# Tuning a nanobody against a DUF2283 protein

The target is a bacterial DUF2283 domain-containing protein, or possibly one domain of it. The binding site is a set of strands with exposed hydrophobic side chains, bordered by acidic loops. All structures and binding effects here are predicted, and none has been measured.

Target: METAVFKSYENGYYTFLFDNGEDMIFEEVHPRVLKQFDLKIDSSLVGKEFRVSFVEVFDDGDEDFLIYRIESLKPL

Starting nanobody: QVQLVESGGGSVQAGGSLRLSCAASGSSISSYVMAWFRQAPGKGREGVAVIGSSTYYRDAVKGRFTISQDNAKNTLYLQMNSLKPEDTAMYYCAAAERLPGSGTRRSRLMPPYWGQGTQVTVSS

Numbering is sequential along each chain, not by an antibody scheme. Every change is in the nanobody and is judged against the current lead, initially the starting sequence.

## V50I + S107D

Val50 in CDR2 rests against the target's Phe58 and Leu66, while Ser107 in CDR3 touches its Ile25 and hydrogen-bonds to its Glu27. Is V50I + S107D predicted to bind more strongly, more weakly or about the same?

About the same, so the lead stays. Ile50 also reaches the target's Glu56 and Val57, while Asp107 loses the hydrogen bond. The effects may cancel, or both may be small.

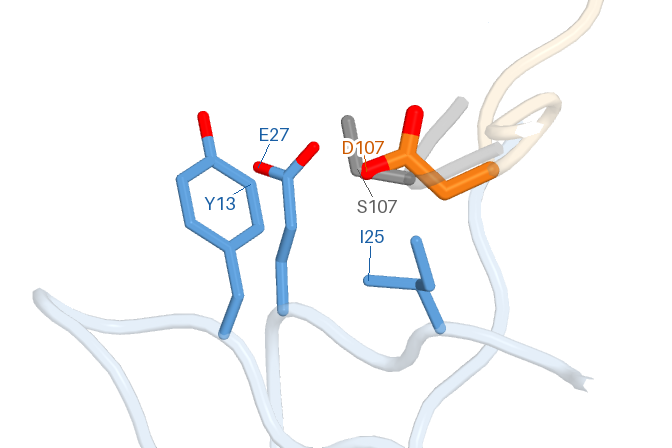
S107D near the target's Tyr13, Ile25 and Glu27, with the old side chain gray, the new one orange and target residues blue. Here and below, any dashes link polar atoms that lie close in one sampled model; some don't hold up in repeat predictions, and the text doesn't count them.

## P111E

Pro111 in CDR3 lies against the target's Leu66. Could P111E boost affinity?

No, predicted binding stays level. Glu111 meets the target's Phe65 but sits near its Asp64, where repulsion may offset any benefit.

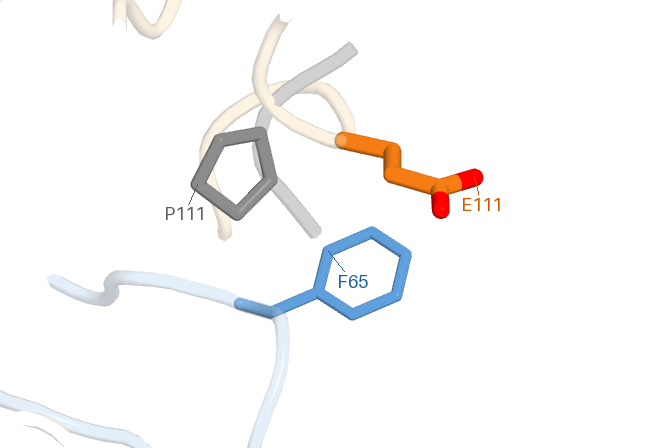
P111E by the target's Phe65, with the old binder laid onto the new pose.

## Y56P

Tyr56 in CDR2 covers the target's Val57 and Phe58. Does binding get better or worse with Y56P?

Worse, by prediction, and the complex cannot be placed reliably. Proline removes the aromatic ring and constrains the backbone, and either could unsettle this contact.

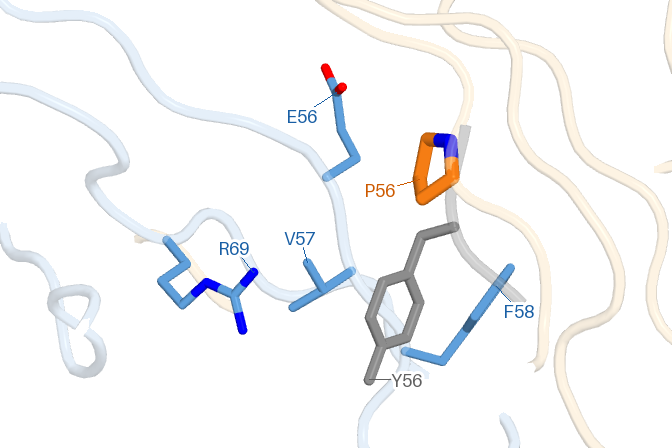
Y56P near the target's Glu56, Val57, Phe58 and Arg69.

## V50I + S107F

Val50 still touches the target's Phe58 and Leu66, and Ser107 its Ile25 and Glu27. Where does V50I + S107F belong: stronger, weaker or unchanged?

Unchanged, in the prediction. Ile50 again widens its reach, and Phe107 turns to the target's Leu66, Ile67 and Tyr68. Serine's hydrogen bond seems dispensable, at least alongside Ile50.

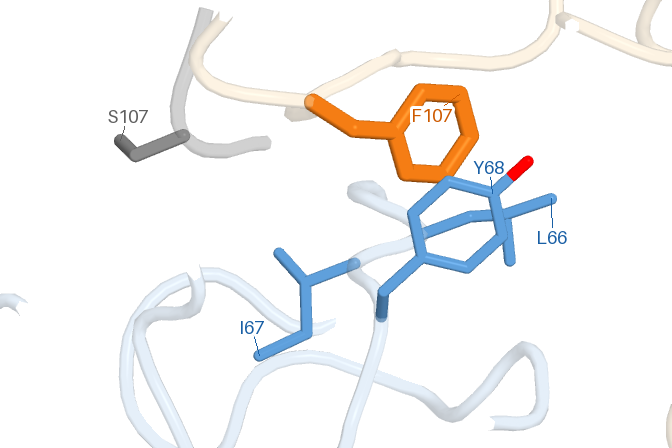
S107F by the target's Leu66, Ile67 and Tyr68, with the old binder laid onto the new pose.

## Y56W + L99R

Tyr56 meets the target's Val57 and Phe58, and Leu99 in CDR3 its Met24 and Phe54. Could Y56W + L99R strengthen binding?

No, it is predicted to weaken it, leaving no dependable pose. Tryptophan may be too bulky, or arginine may suit the hydrophobic patch poorly; the pair cannot tell us which.

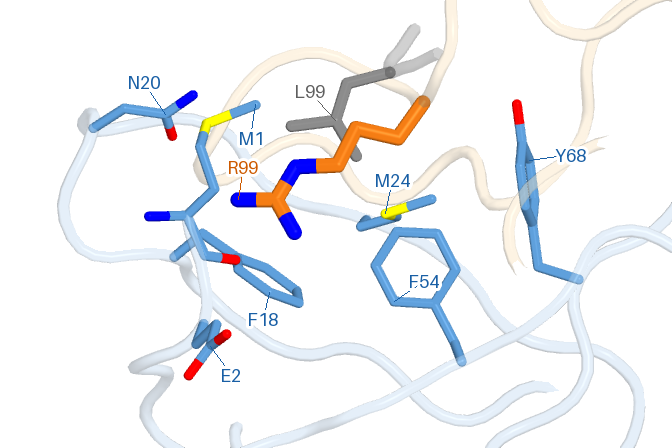
L99R near the target's Met24, Phe54 and Tyr68, with the variant laid onto the earlier pose.

## L99P + P111I

Leu99 sits against the target's Met24 and Phe54, and Pro111 against its Leu66. Is binding better or worse with L99P + P111I?

Better, by prediction, and this becomes the current lead. Pro99 only grazes the target's Tyr68. Ile111 lies along its Asp64, Phe65 and Leu66 and makes a backbone hydrogen bond to Asp64, using an amide hydrogen that proline lacks. That bond plus hydrophobic contact may help, though neither change is tested alone.

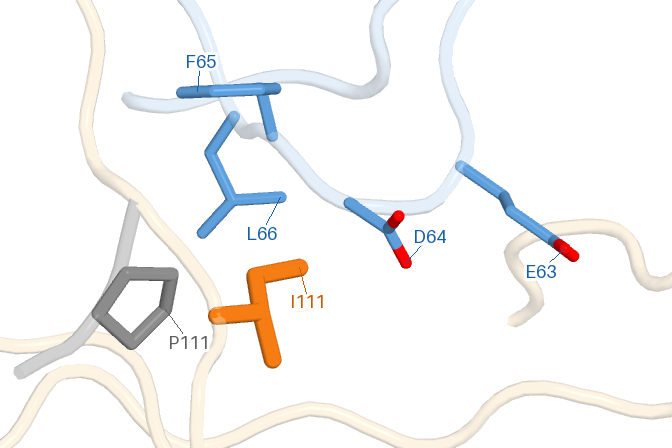
P111I beside the target's Glu63, Asp64, Phe65 and Leu66.

## S107V + R108Y

Ser107 touches the target's Ile25. Arg108 in CDR3 forms salt bridges with its Glu27 and Asp59 and leans on Phe65 and Ile67. Is S107V + R108Y stronger, weaker or unchanged?

It is predicted to be weaker. Val107 keeps the Ile25 contact, but Tyr108 retains only Phe65. Losing the positive charge between acidic residues is the likely cost.

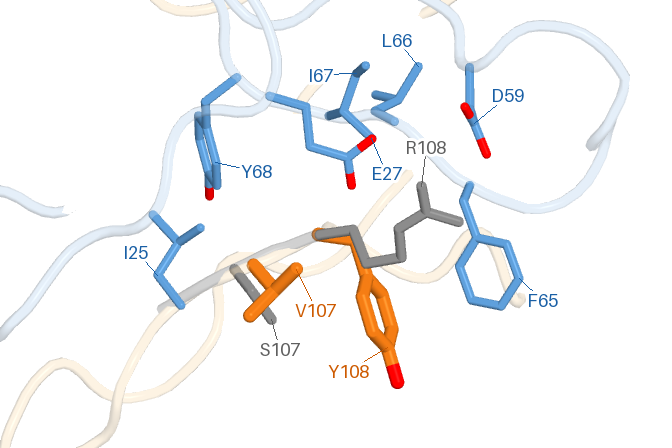
S107V + R108Y near the target's Ile25, Glu27, Asp59 and Phe65.

## V50H + T104F

Val50 touches the target's Phe58 and Leu66, while Thr104 in CDR3 shares a backbone hydrogen bond with its Asp23. Could V50H + T104F raise affinity?

No, predicted binding falls sharply, and the pose becomes uncertain. A polar ring may fit badly where valine and isoleucine both sit, although Phe104 could also disturb the loop.

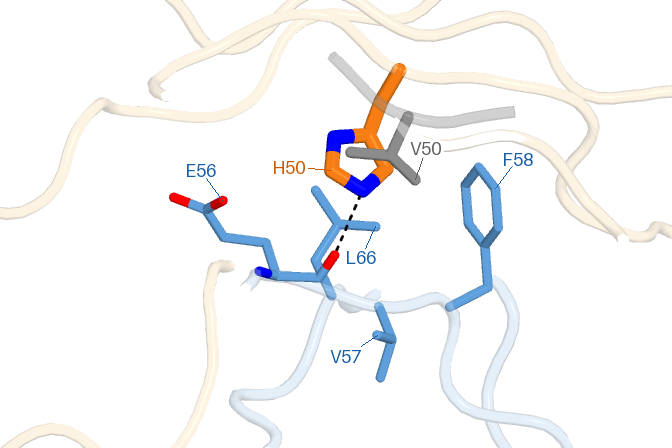
V50H near the target's Glu56, Val57, Phe58 and Leu66.

## S107G + M110P

In CDR3, Ser107 contacts the target's Ile25 and Met110 its Phe65. Does the nanobody's hold on the target tighten or loosen with S107G + M110P?

It is predicted to tighten, making this the current lead. Gly107 brushes the target's Ile25 and Tyr68, and Pro110 stays against Phe65. The contacts do not explain the gain; flexible glycine and rigid proline may together favor the bound loop shape.

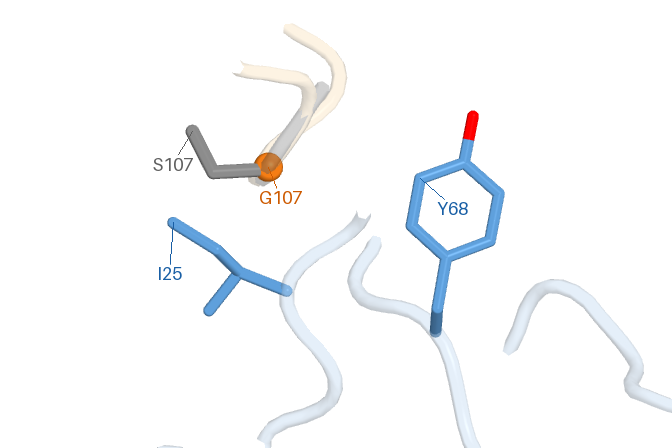
S107G between the target's Ile25 and Tyr68.

## V33T

Val33 in CDR1 touches the target's Glu56 and Leu66. Is V33T a stronger binder, a weaker one or neither?

Neither, in the prediction. Similarly shaped threonine keeps both contacts and hydrogen-bonds to Glu56, perhaps merely replacing a bond to water.

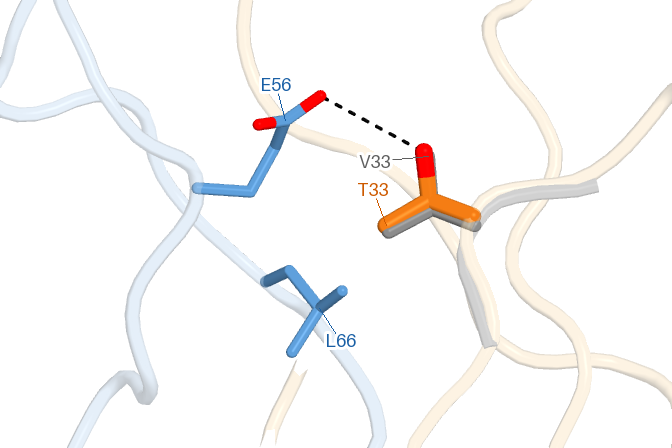
V33T beside the target's Glu56 and Leu66.

## R106K + R108N

Arg106 in CDR3 forms a salt bridge with the target's Glu22, touches Met24 and makes backbone hydrogen bonds to Asp23 and Ile25. Arg108 still bridges its Glu27 and Asp59. Could R106K + R108N boost binding?

No, the prediction is weaker binding. Lys106 only skims the target's Ile25 and Tyr68, and Asn108 keeps just Phe65. Both positions lose their salt bridges, so either could be responsible.

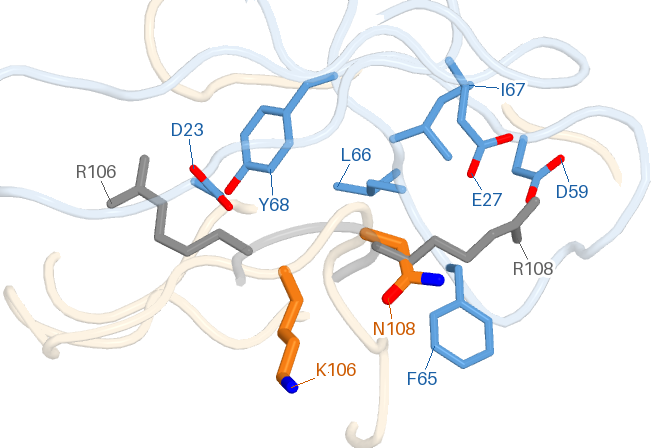
R106K + R108N near the target's Asp23, Glu27, Asp59, Phe65 and Tyr68.

## S102R

Ser102 in CDR3 has only a faint contact with the target's Glu22. Is binding better or worse with S102R?

Neither, by prediction. Arg102 grazes the target's Asn20 and Glu22 without forming a salt bridge, so a nearby positive charge seems insufficient.

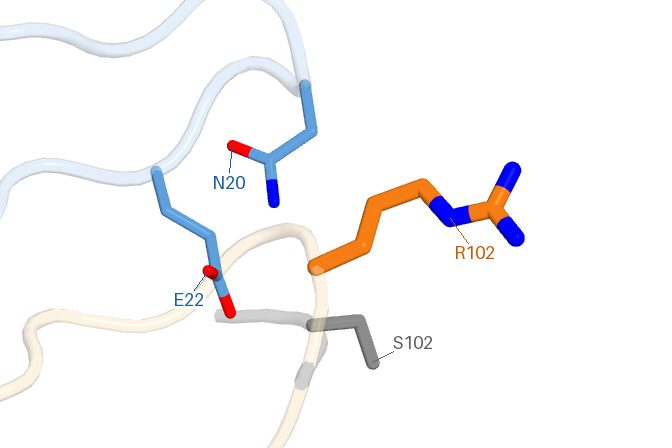
S102R near the target's Asn20 and Glu22.

## Y56H

Tyr56 still covers the target's Val57 and Phe58. Does Y56H count as stronger, weaker or unchanged?

Predicted binding is unchanged. His56 preserves both contacts, suggesting that a smaller flat ring is enough.

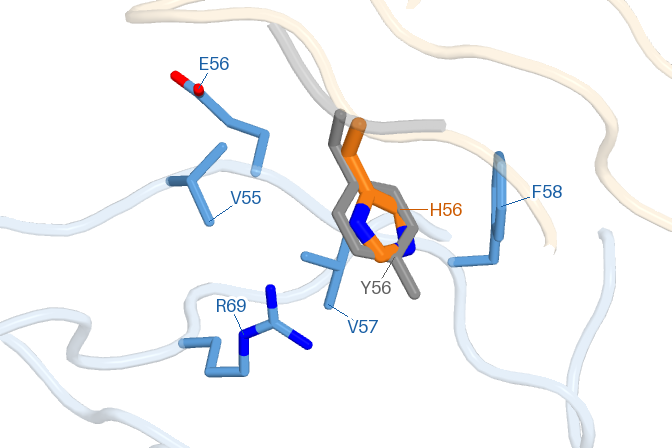
Y56H by the target's Val57 and Phe58.

## V33Y + A96M

Val33 meets the target's Glu56 and Leu66, and Ala96 in CDR3 also meets Leu66. Could V33Y + A96M improve affinity?

No, predicted affinity drops. Met96 keeps its contact, and Tyr33 hydrogen-bonds to Glu56, but both Tyr33 and the nanobody's Val50 lose touch with Leu66. The larger side chains probably crowd this spot.

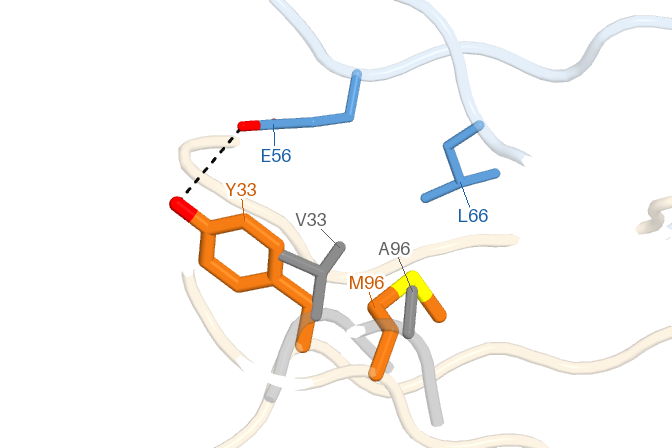
V33Y + A96M around the target's Glu56 and Leu66.

## P100K

Pro100 in CDR3 lightly brushes the target's Glu22. Does binding get better or worse with P100K?

Better, in the prediction, and it becomes the current lead. Lys100 makes no lasting target contact. However, the nanobody's Gly103 gains a backbone hydrogen bond to the target's Asp23, Thr104 settles against that residue, and framework Arg45 forms a salt bridge with the target's Asp64. Removing proline may let the loop relax, and the charge may suit the acidic surface.

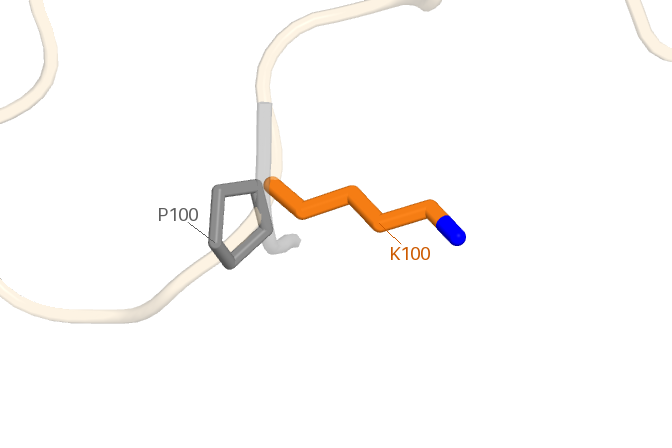
P100K, with no target residue close enough to draw.

## R98I + P110L

In CDR3, Arg98 grazes the target's Tyr68 and Pro110 rests on its Phe65. Is R98I + P110L stronger, weaker or unchanged?

Weaker, by prediction. Leu110 keeps the Phe65 contact, while Ile98 finds no steady partner. The nanobody's Gly103 and Thr104 let go of the target's Asp23, suggesting a shifted loop, though lost charge may matter too.

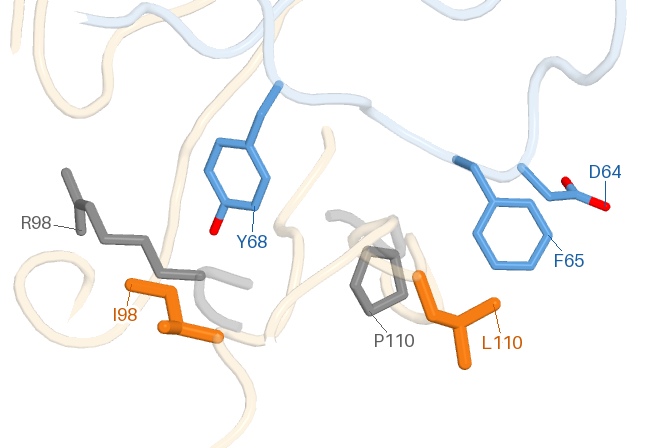
R98I + P110L near the target's Asp64, Phe65 and Tyr68.

## What this target wants

The best design carries L99P + P100K + S107G + M110P + P111I. It is predicted to bind far better than the start, with a confidently modelled interface.

Final nanobody: QVQLVESGGGSVQAGGSLRLSCAASGSSISSYVMAWFRQAPGKGREGVAVIGSSTYYRDAVKGRFTISQDNAKNTLYLQMNSLKPEDTAMYYCAAAERPKGSGTRRGRLPIPYWGQGTQVTVSS

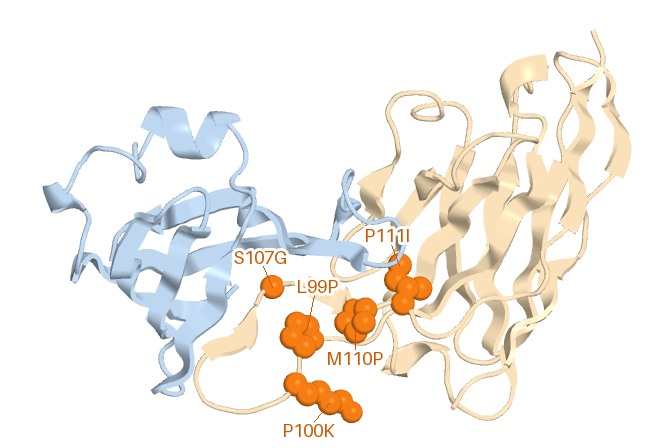
The final complex, with the target pale blue, the nanobody pale orange and changed side chains as orange spheres.

The predictions favor a CDR3 that binds the target through its backbone: Gly103 and Arg105 to the target's Asp23, Arg105 and Gly107 to Ile25, Gly107 to Tyr68, Leu109 to Leu66, and Ile111 to Asp64. Pro99, Lys100, Gly107 and Pro110 may help shape this loop, though only Lys100 is tested alone.

They also favor arginines that reach acidic partners. In the final model, Arg108 pairs with the target's Glu27, Asp59 and Asp62, Arg105 with Glu22, Arg106 with Glu27, and Arg45 with Glu63 and Asp64. Both designs that replace Arg108 fare worse, each with a second change.

Around the target's Phe58, Phe65 and Leu66, the predictions favor compact side chains at nanobody positions 33 and 96, valine or isoleucine at 50, tyrosine or histidine at 56, and hydrophobic residues at 109 to 111. They argue against proline at 56 and, from paired changes, against histidine at 50, extra bulk around the target's Leu66, and giving up the salt bridges of CDR3.